Researcher: A tryptophan, with its broad indole ring, stands out among the helices and loops of this site. The target is the rRNA methyltransferase RsmA from Desulfovibrio, and the binder is a 65-residue minibinder.

Target: MPAAFPHMKKNIVTHTPRAKKSLGQHFLRREDICCRIAALIAPAAQDRIIEIGPGPGALTRAIEATPHSRLLLLEKDRHWAAERQRLGGANTQAVLIDALKFAWRRISPEEPWKIIGNLPYNVASPLIWDIFSRSTGWQRAAFMVQKEVGQRLAAHPGTGHYGALSVWVQSYARPRMEFVVGPGAFSPPPR

Starting binder: ESLKEILEEIFSLVEKEGFSEKEKNIVKEHLLNGPPGEKIKKNYDKLPEKFKEKYKKFIEELKKQ

Co-folded model of the target and the binder:
């Protein structure tokens, strides 16, 4: 029998970032939160990691401080892609690309990847859908998403958030809402 | 027929029937963004009847959960 990698159900992290402006205090809390998120994919020395949308690099720096063999950064913004390429370490490569256009089907079980990213609301659902529809070789994924997206990902049957995204993603993975980012760093109360 | 199979049929229908980009966006809004269930989002009535039939089937199976 060829080495079969059954599609293991894998963890997905969610949180609700609500922006508030305290530059020094915000930076400190974001660094701590980024380390917690990076730890969710259990980085190890042999791991290949894709980060989606690194932007200014707060999560990127946390990942680079973990053991890994390769870090691939998918960035749609040309300014941030260039900045990440300039500042990246020897094992880091930045690519200017829309993650929705990335060749997710090439992520195979023979060369597996861990996937991590802070996803904007308007792309989170379709991107997560595409990743799990097309990729067979991802090992773990951790996404920072708006709380509603996380609720739909992890909803149980018969509850109010259970729908198409829940059905689709849960056939490939076991999504979990790991924690919510508190209002101290990002504070609008719900409306 | 499982909920995933119905979703696969819906996406196969969208591809094979040549939905416009506007129609694909309306489908996406109904499936991926927003409240689940029978709620009708903006412009639903502009989608082909074949899609509406499969979407109703999906909603009915969802209620059985």
């Amino acid at each position: 029998m060829p080495a079969a990698f059954p599609h293991m159900k894998k963890n997905i992290v969610t949180h609700t970032p609500r922006a508030k402006k305290s530059l020094g205090q915000h930076f400190l809390r974001r660094e701590d939160i980024c380390c917690r998120i990076a730890a969710l994919i259990a980085p190890a020395a042999q791991d290949r990691i894709i980060e989606i949308g690194p932007g200014p690099g707060a999560l990127t720096r946390a990942i680079e401080a973990t053991p890994h063999s390769r870090l691939l950064l998918l960035e749609k913004d040309r300014h941030w892609a260039a900045e990440r390429q300039r500042l990246g370490g020897a094992n880091t490569q930045a690519v200017l690309i829309d993650a929705l256009k990335f060749a997710w089907r090439r992520i195979s079980p023979e060369e597996p990847w861990k996937i991590i990213g802070n996803l904007p609301y308007n792309v989170a659902s379709p991107l997560i859908w595409d990743i799990f529809s097309r990729s067979t070789g991802w090992q773990r994924a951790a996404f920072m998403v708006q709380k509603e997206v996380g609720q739909r990902l992890a909803a149980h049957p018969g509850t109010g958030h259970y729908g198409a995204l829940s059905v689709w993603v849960q056939s490939y993975a076991r999504p979990r809402m790991e924690f919510v980012v508190g209002p101290g760093a990002f504070s609008p109360p719900p409306r | 027929e499982s909920l995933k199979e119905i979703l696969e049929e819906i996406f196969s229908l969208v591809e094979k029937e040549g939905f416009s980009e506007k129609e694909k966006n309306i489908v996406k809004e109904h499936l991926l963004n927003g409240p689940p269930g029978e709620k009708i989002k903006k412009n639903y009535d502009k989608l082909p009847e074949k899609f509406k039939e499969k979407y109703k089937k999906f909603i009915e199976e969802l209620k059985k959960q």

Modeller: All structures and changes in binding here are computed, not measured. Residues numbered up to 65 are the binder's, and those above 100 are the target's. Each variant is compared with the baseline, the best design so far.

Researcher: Does the p.Phe58Leu variant bind less or more avidly than the starting baseline?

Modeller: Far less avidly, by prediction. Phe58, in helix 3, rests against the target's Ala164 and Val167, and with leucine no reliable pose emerges. Those small nonpolar side chains may need a broad ring to cover them.

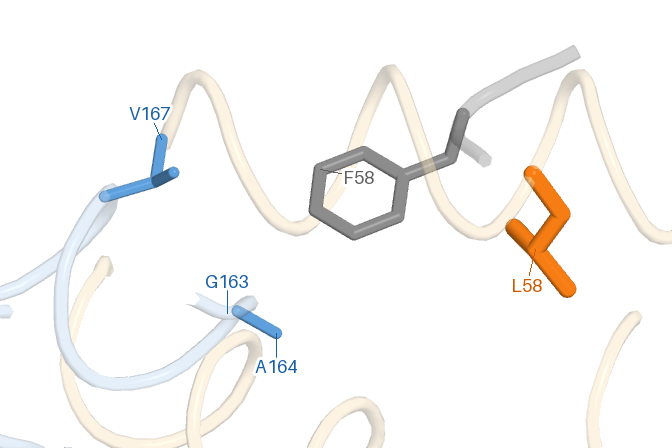
Edit p.Phe58Leu overlaid on the baseline pose near Ala164 and Val167, with the old side chain gray, the new one orange and target residues blue. The close-ups each come from a single predicted structure, whose polar contacts are dashed; the text goes by what most predictions agree on, which may be fewer bonds.

Researcher: Would I regret ordering p.Leu31Lys, p.Asn33Asp and p.Phe58Ile together?

Modeller: Probably; predicted binding gets much worse. In helix 2, Leu31 lies against Ala164, while Asn33 only grazes Ser125, Pro126 and Arg152. The variant has no dependable pose. Putting charge on a nonpolar contact and losing the Phe58 ring are both plausible causes, but cannot be separated.

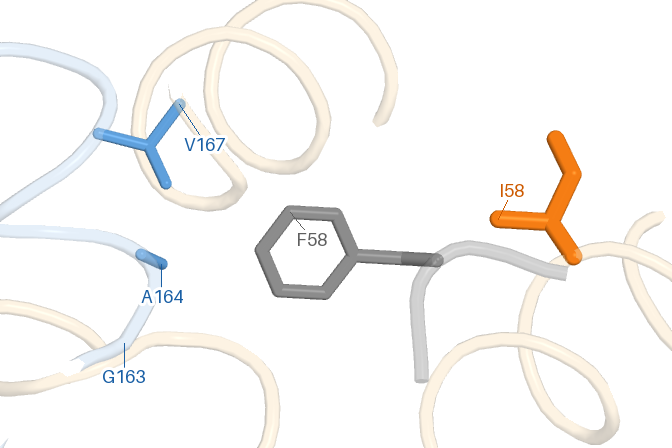
Edit p.Phe58Ile overlaid on the baseline pose near Ala164 and Val167.

Researcher: Does p.Pro35Leu push affinity up or down?

Modeller: Up, in the model. Pro35, in a binder loop, makes no lasting target contact, whereas leucine reaches Arg152 and His161. It probably nestles against the arginine's hydrocarbon stem and the histidine ring. This becomes the baseline.

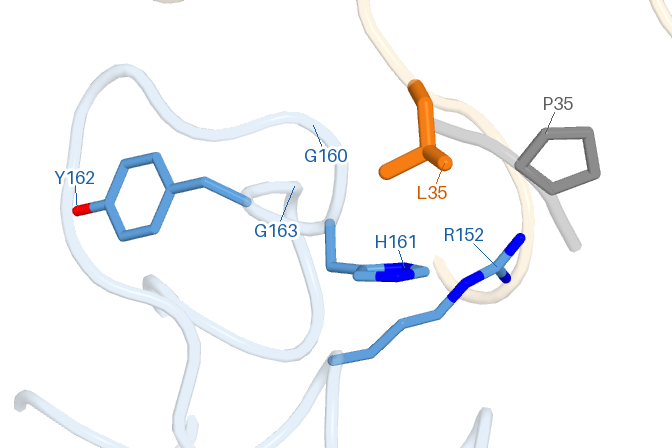
Edit p.Pro35Leu near Arg152 and His161, with the earlier binder overlaid on the variant's pose.

Researcher: Suppose I say p.Leu32Tyr would impair recognition of the target. True?

Modeller: Not true; predicted recognition improves. Like leucine, this helix 2 tyrosine touches Ser125, Pro126 and Trp129, with a backbone hydrogen bond to Arg152. Its ring may fit the proline and tryptophan surfaces better. Elsewhere, Lys4 gains a hydrogen bond to Tyr172. The edit joins the baseline.

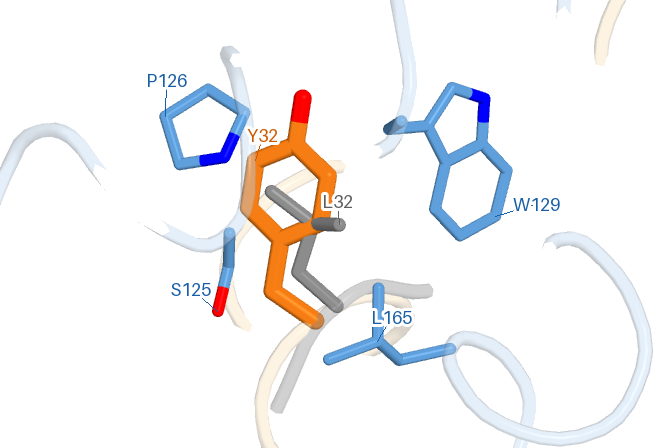
Edit p.Leu32Tyr beside Ser125, Pro126 and Trp129.

Researcher: Is binding less or more avid with p.Phe58Asp?

Modeller: It is expected to be much less avid. The ring against Ala164 and Val167 gives way to a short carboxylate, and no convincing pose remains. Neither target side chain can compensate a charge for shedding its water.

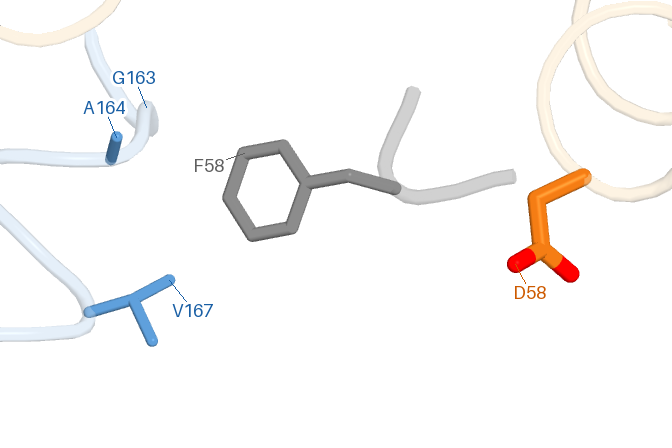
Edit p.Phe58Asp overlaid on the baseline pose near Ala164 and Val167.

Researcher: Is p.Phe58Glu an order I'd regret, binding-wise?

Modeller: Probably; computed binding falls sharply. Glutamate reaches farther than aspartate, but still offers charge to Ala164 and Val167, and the pose is again uncertain. Since leucine also fares badly, losing the ring's shape may matter as well as adding charge.

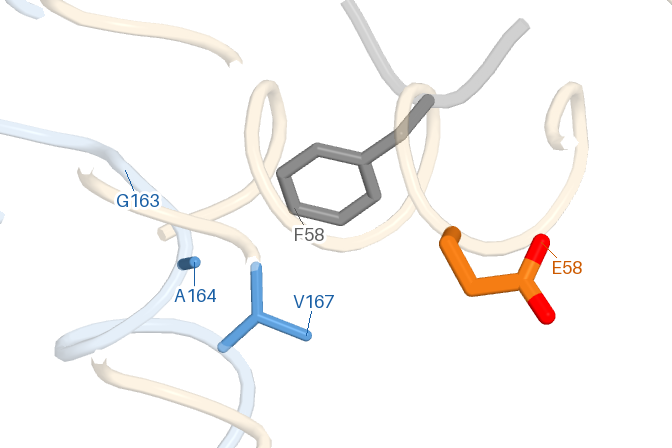
Edit p.Phe58Glu overlaid on the baseline pose near Ala164 and Val167.

Researcher: Which way does p.Leu31Phe move affinity?

Modeller: Far down, according to the prediction. In this baseline Leu31 touches both Trp129 and Ala164; phenylalanine keeps only Ala164. The binder's Phe11 also leaves Trp168, and Asn33 now bonds to Arg152 through backbone instead. The rigid ring seems to fit poorly and disturb its neighbours.

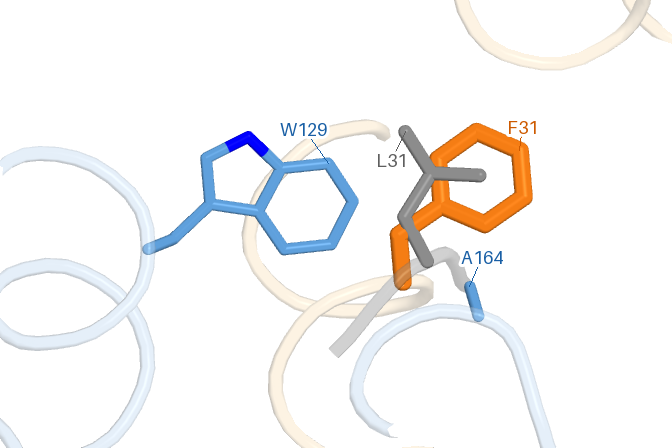
Edit p.Leu31Phe beside Trp129 and Ala164.

Researcher: True or false: p.Lys4Asn would impair recognition.

Modeller: True; modelled recognition suffers greatly. From helix 1, Lys4 lies along Trp168, Ser171 and Tyr172, hydrogen-bonding to the latter two. Asparagine merely brushes Val167 and Ser171, and Tyr32 loses its backbone bond to Arg152. Lysine's length probably lets it both cover aromatic surface and reach the hydroxyls.

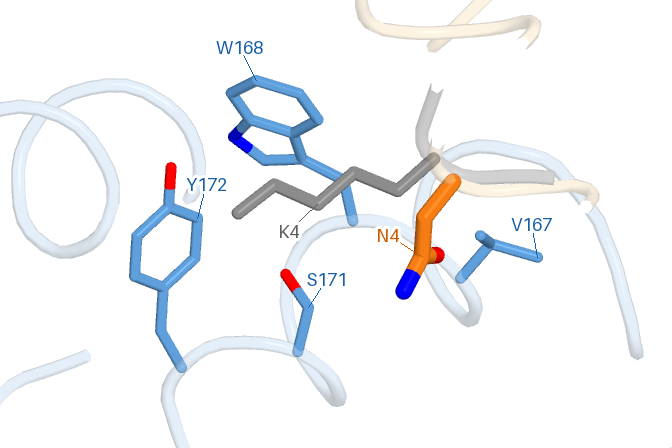
Edit p.Lys4Asn near Val167, Trp168, Ser171 and Tyr172.

Researcher: Does the p.Leu35Met variant bind less or more avidly?

Modeller: Less avidly, the prediction says. Leucine sits against Arg152 and His161, while methionine only skims Glu148, Gly160 and His161. Both are nonpolar, so leucine's compact, branched shape is the likely advantage. Leu35 stays.

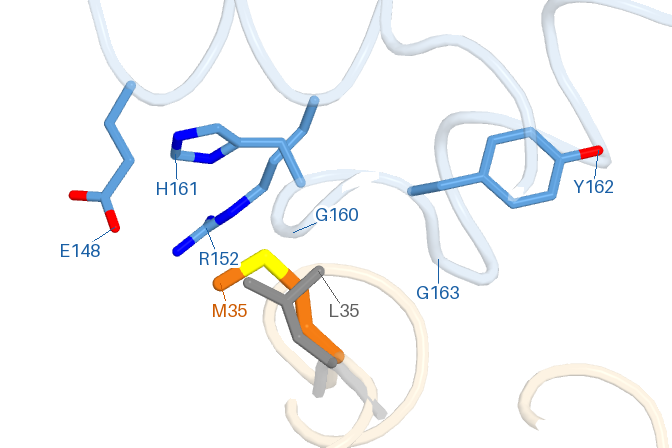
Edit p.Leu35Met near Glu148, Arg152, Gly160 and His161.

Researcher: Would I regret ordering p.Leu7Ala with p.Phe11Glu and p.Leu35Asn?

Modeller: Probably; expected binding is far worse, with no trustworthy pose. In helix 1, Leu7 covers Ala164, Val167 and Trp168, and Phe11 meets Trp129 and Trp168. Leu35 supplies the loop contact with Arg152 and His161. Each edit removes nonpolar surface, so none can be singled out.

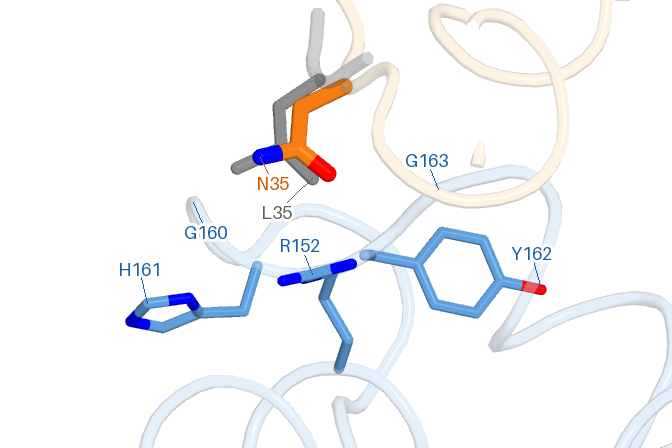
Edit p.Leu35Asn near Arg152 and His161.

Researcher: What is your view of p.Leu3Val: affinity up or down?

Modeller: Down, as computed. Either residue touches Val167 from helix 1, but with valine the neighbouring Lys4 loses its packing and hydrogen bond with Tyr172. The shorter side chain may let this end of the helix settle differently.

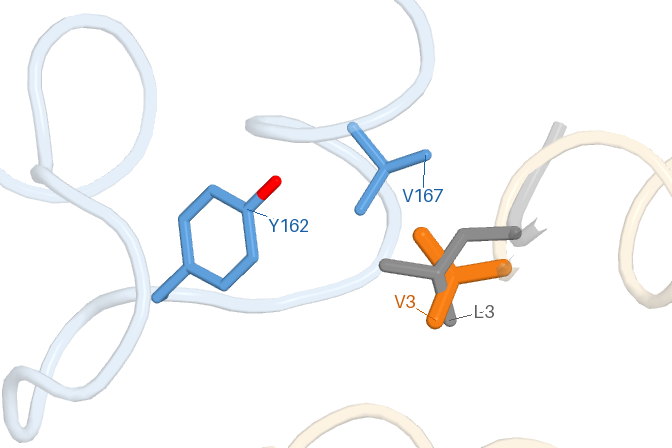
Edit p.Leu3Val near Tyr162 and Val167.

Researcher: Is it true that combining p.Phe11Leu, p.Lys39Ser and p.Lys54Tyr would impair recognition?

Modeller: No; recognition is predicted to improve. Leu11 keeps Trp168 but gives up Trp129, and Lys4 loses its hydrogen bond to Tyr172. Loop position 39 and helix 3 position 54 have no persistent target contact before or after. The contacts do not explain the gain, and no single edit earns the credit. All three enter the baseline.

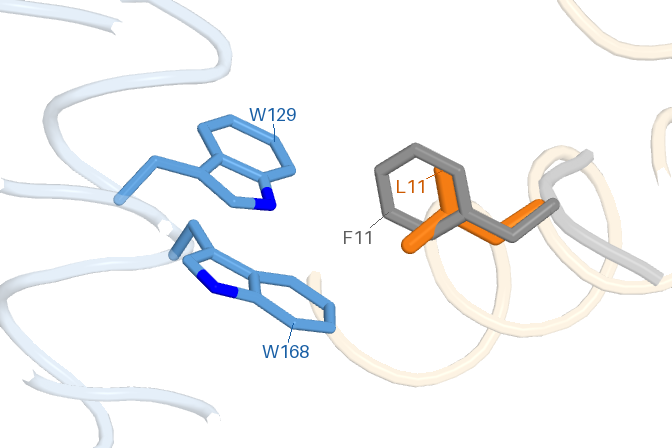
Edit p.Phe11Leu beside Trp129 and Trp168.

Researcher: Is a variant with p.Tyr32Trp, p.Phe58Tyr and p.Leu62Met less or more avid?

Modeller: Much less avid in the model, and it finds no credible pose. Tyr32 normally meets Ser125, Pro126 and Trp129, while helix 3 sets Phe58 against Ala164 and Val167, and Leu62 against Tyr162 and Gly163. A larger ring, an added hydroxyl or a more flexible chain could each spoil the fit.

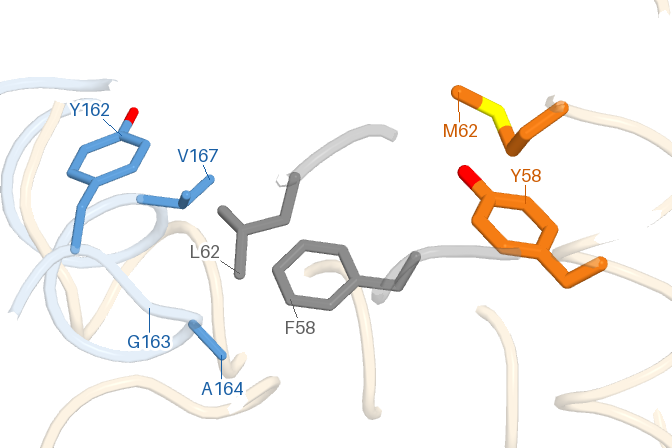
Edits p.Phe58Tyr and p.Leu62Met overlaid on the baseline pose near Tyr162, Gly163, Ala164 and Val167.

Researcher: Would ordering p.Leu31Trp be cause for regret?

Modeller: Probably; predicted binding drops steeply. Tryptophan keeps Trp129 but loses Ala164 and the backbone-to-backbone hydrogen bond that Leu31 makes with Leu165. Leu62 leaves Gly163, and Asn33's bond to Arg152 shifts to backbone. As with phenylalanine, the ring seems too bulky for this space.

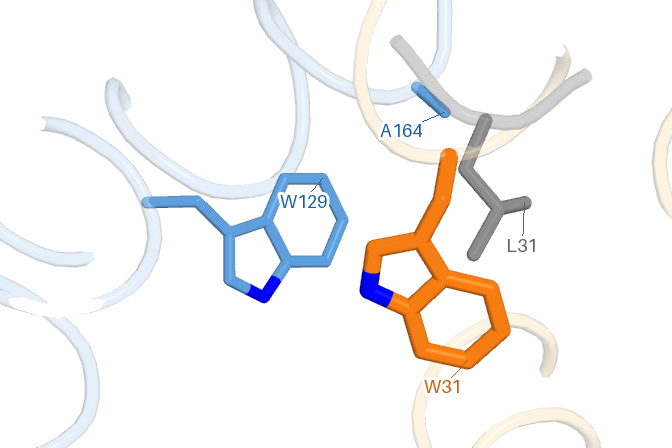
Edit p.Leu31Trp beside Trp129 and Ala164.

Researcher: Do p.Leu7Tyr, p.Leu62Tyr and p.Gln65Trp together raise or lower affinity?

Modeller: They lower computed affinity greatly. Leu7 fits against Ala164, Val167 and Trp168, Leu62 against Tyr162 and Gly163, and the terminal Gln65 against Pro157. With aromatics at all these positions, no pose can be assigned reliably. Crowding is plausible, though its source is unresolved.

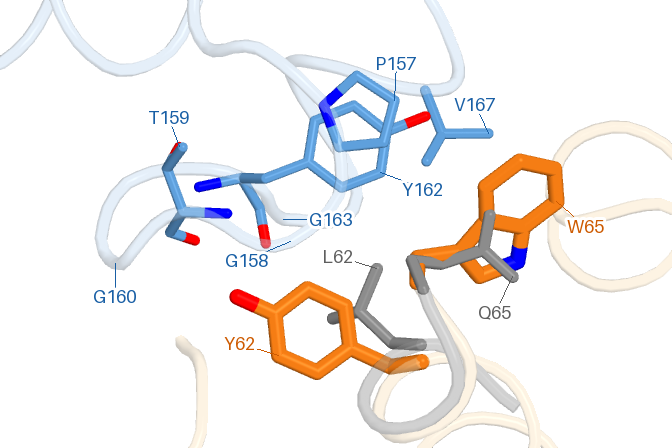
Edits p.Leu62Tyr and p.Gln65Trp overlaid on the baseline pose near Pro157, Tyr162 and Gly163.

Researcher: My claim is that p.Leu3Ala would impair recognition. True?

Modeller: True; recognition is expected to weaken. Alanine still touches Val167, but Lys4 stops leaning on Tyr172. This echoes valine, suggesting that leucine's length helps position its neighbour.

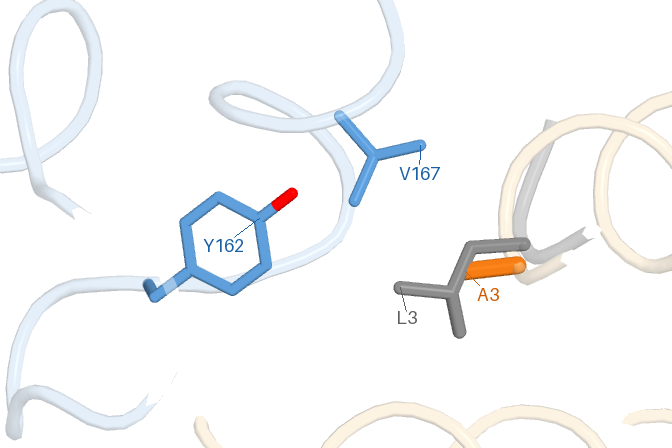
Edit p.Leu3Ala near Tyr162 and Val167.

Researcher: Is binding less or more avid with p.Glu8Val, p.Tyr32Phe and p.Asn33Gln?

Modeller: About equally avid, by prediction. Val8 in helix 1 keeps the Trp168 contact, Phe32 keeps Ser125, Pro126 and Trp129, and Gln33 still hydrogen-bonds to Arg152. Lys4 loses Tyr172, and Leu31 its backbone bond to Leu165. The tyrosine hydroxyl may be dispensable, although the edits could offset one another. The baseline stands.

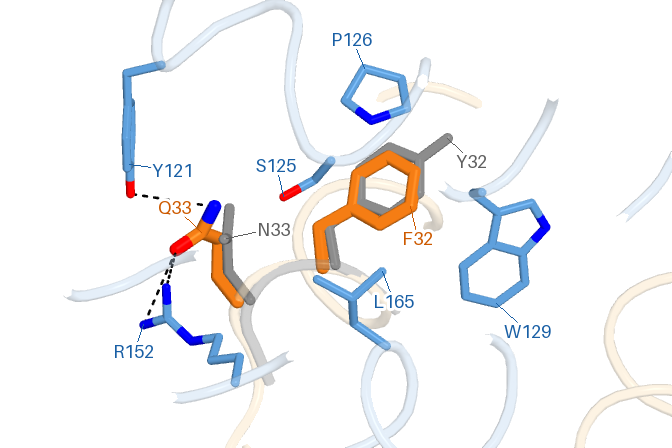
Edits p.Tyr32Phe and p.Asn33Gln near Ser125, Pro126, Trp129 and Arg152.

Researcher: Which design is best overall?

Modeller: The one carrying p.Phe11Leu, p.Leu32Tyr, p.Pro35Leu, p.Lys39Ser and p.Lys54Tyr. It is predicted to bind far better than the start, with a confidently modelled interface.

Final binder: ESLKEILEEILSLVEKEGFSEKEKNIVKEHLYNGLPGESIKKNYDKLPEKFKEYYKKFIEELKKQ

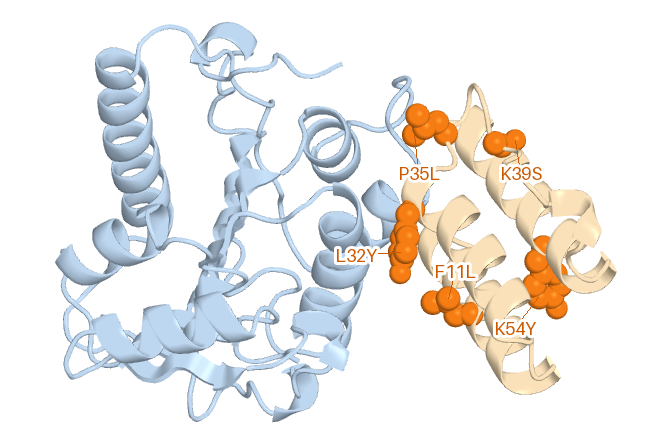
The final complex, with the target pale blue, the binder pale orange and side chains that differ from the start as orange spheres.

Researcher: What does this target want from a binder?

Modeller: The predictions favor closely fitted nonpolar side chains. Around the target's Ala164, Val167 and Trp168, that means Phe58 with leucines at 3, 7 and 11, although the last two were never edited alone. They favor Leu31 between Trp129 and Ala164, an aromatic such as Tyr32 against Pro126 and Trp129, and branched Leu35 against Arg152 and His161. Pro36 and Leu62 cover Tyr162. Among polar contacts, they favor long Lys4 reaching Ser171, and an amide at 33 preserves the bond to Arg152.

They disfavor leucine or acidic residues at 58, bulky rings at 31, shorter side chains at 3 and 4, and methionine at 35.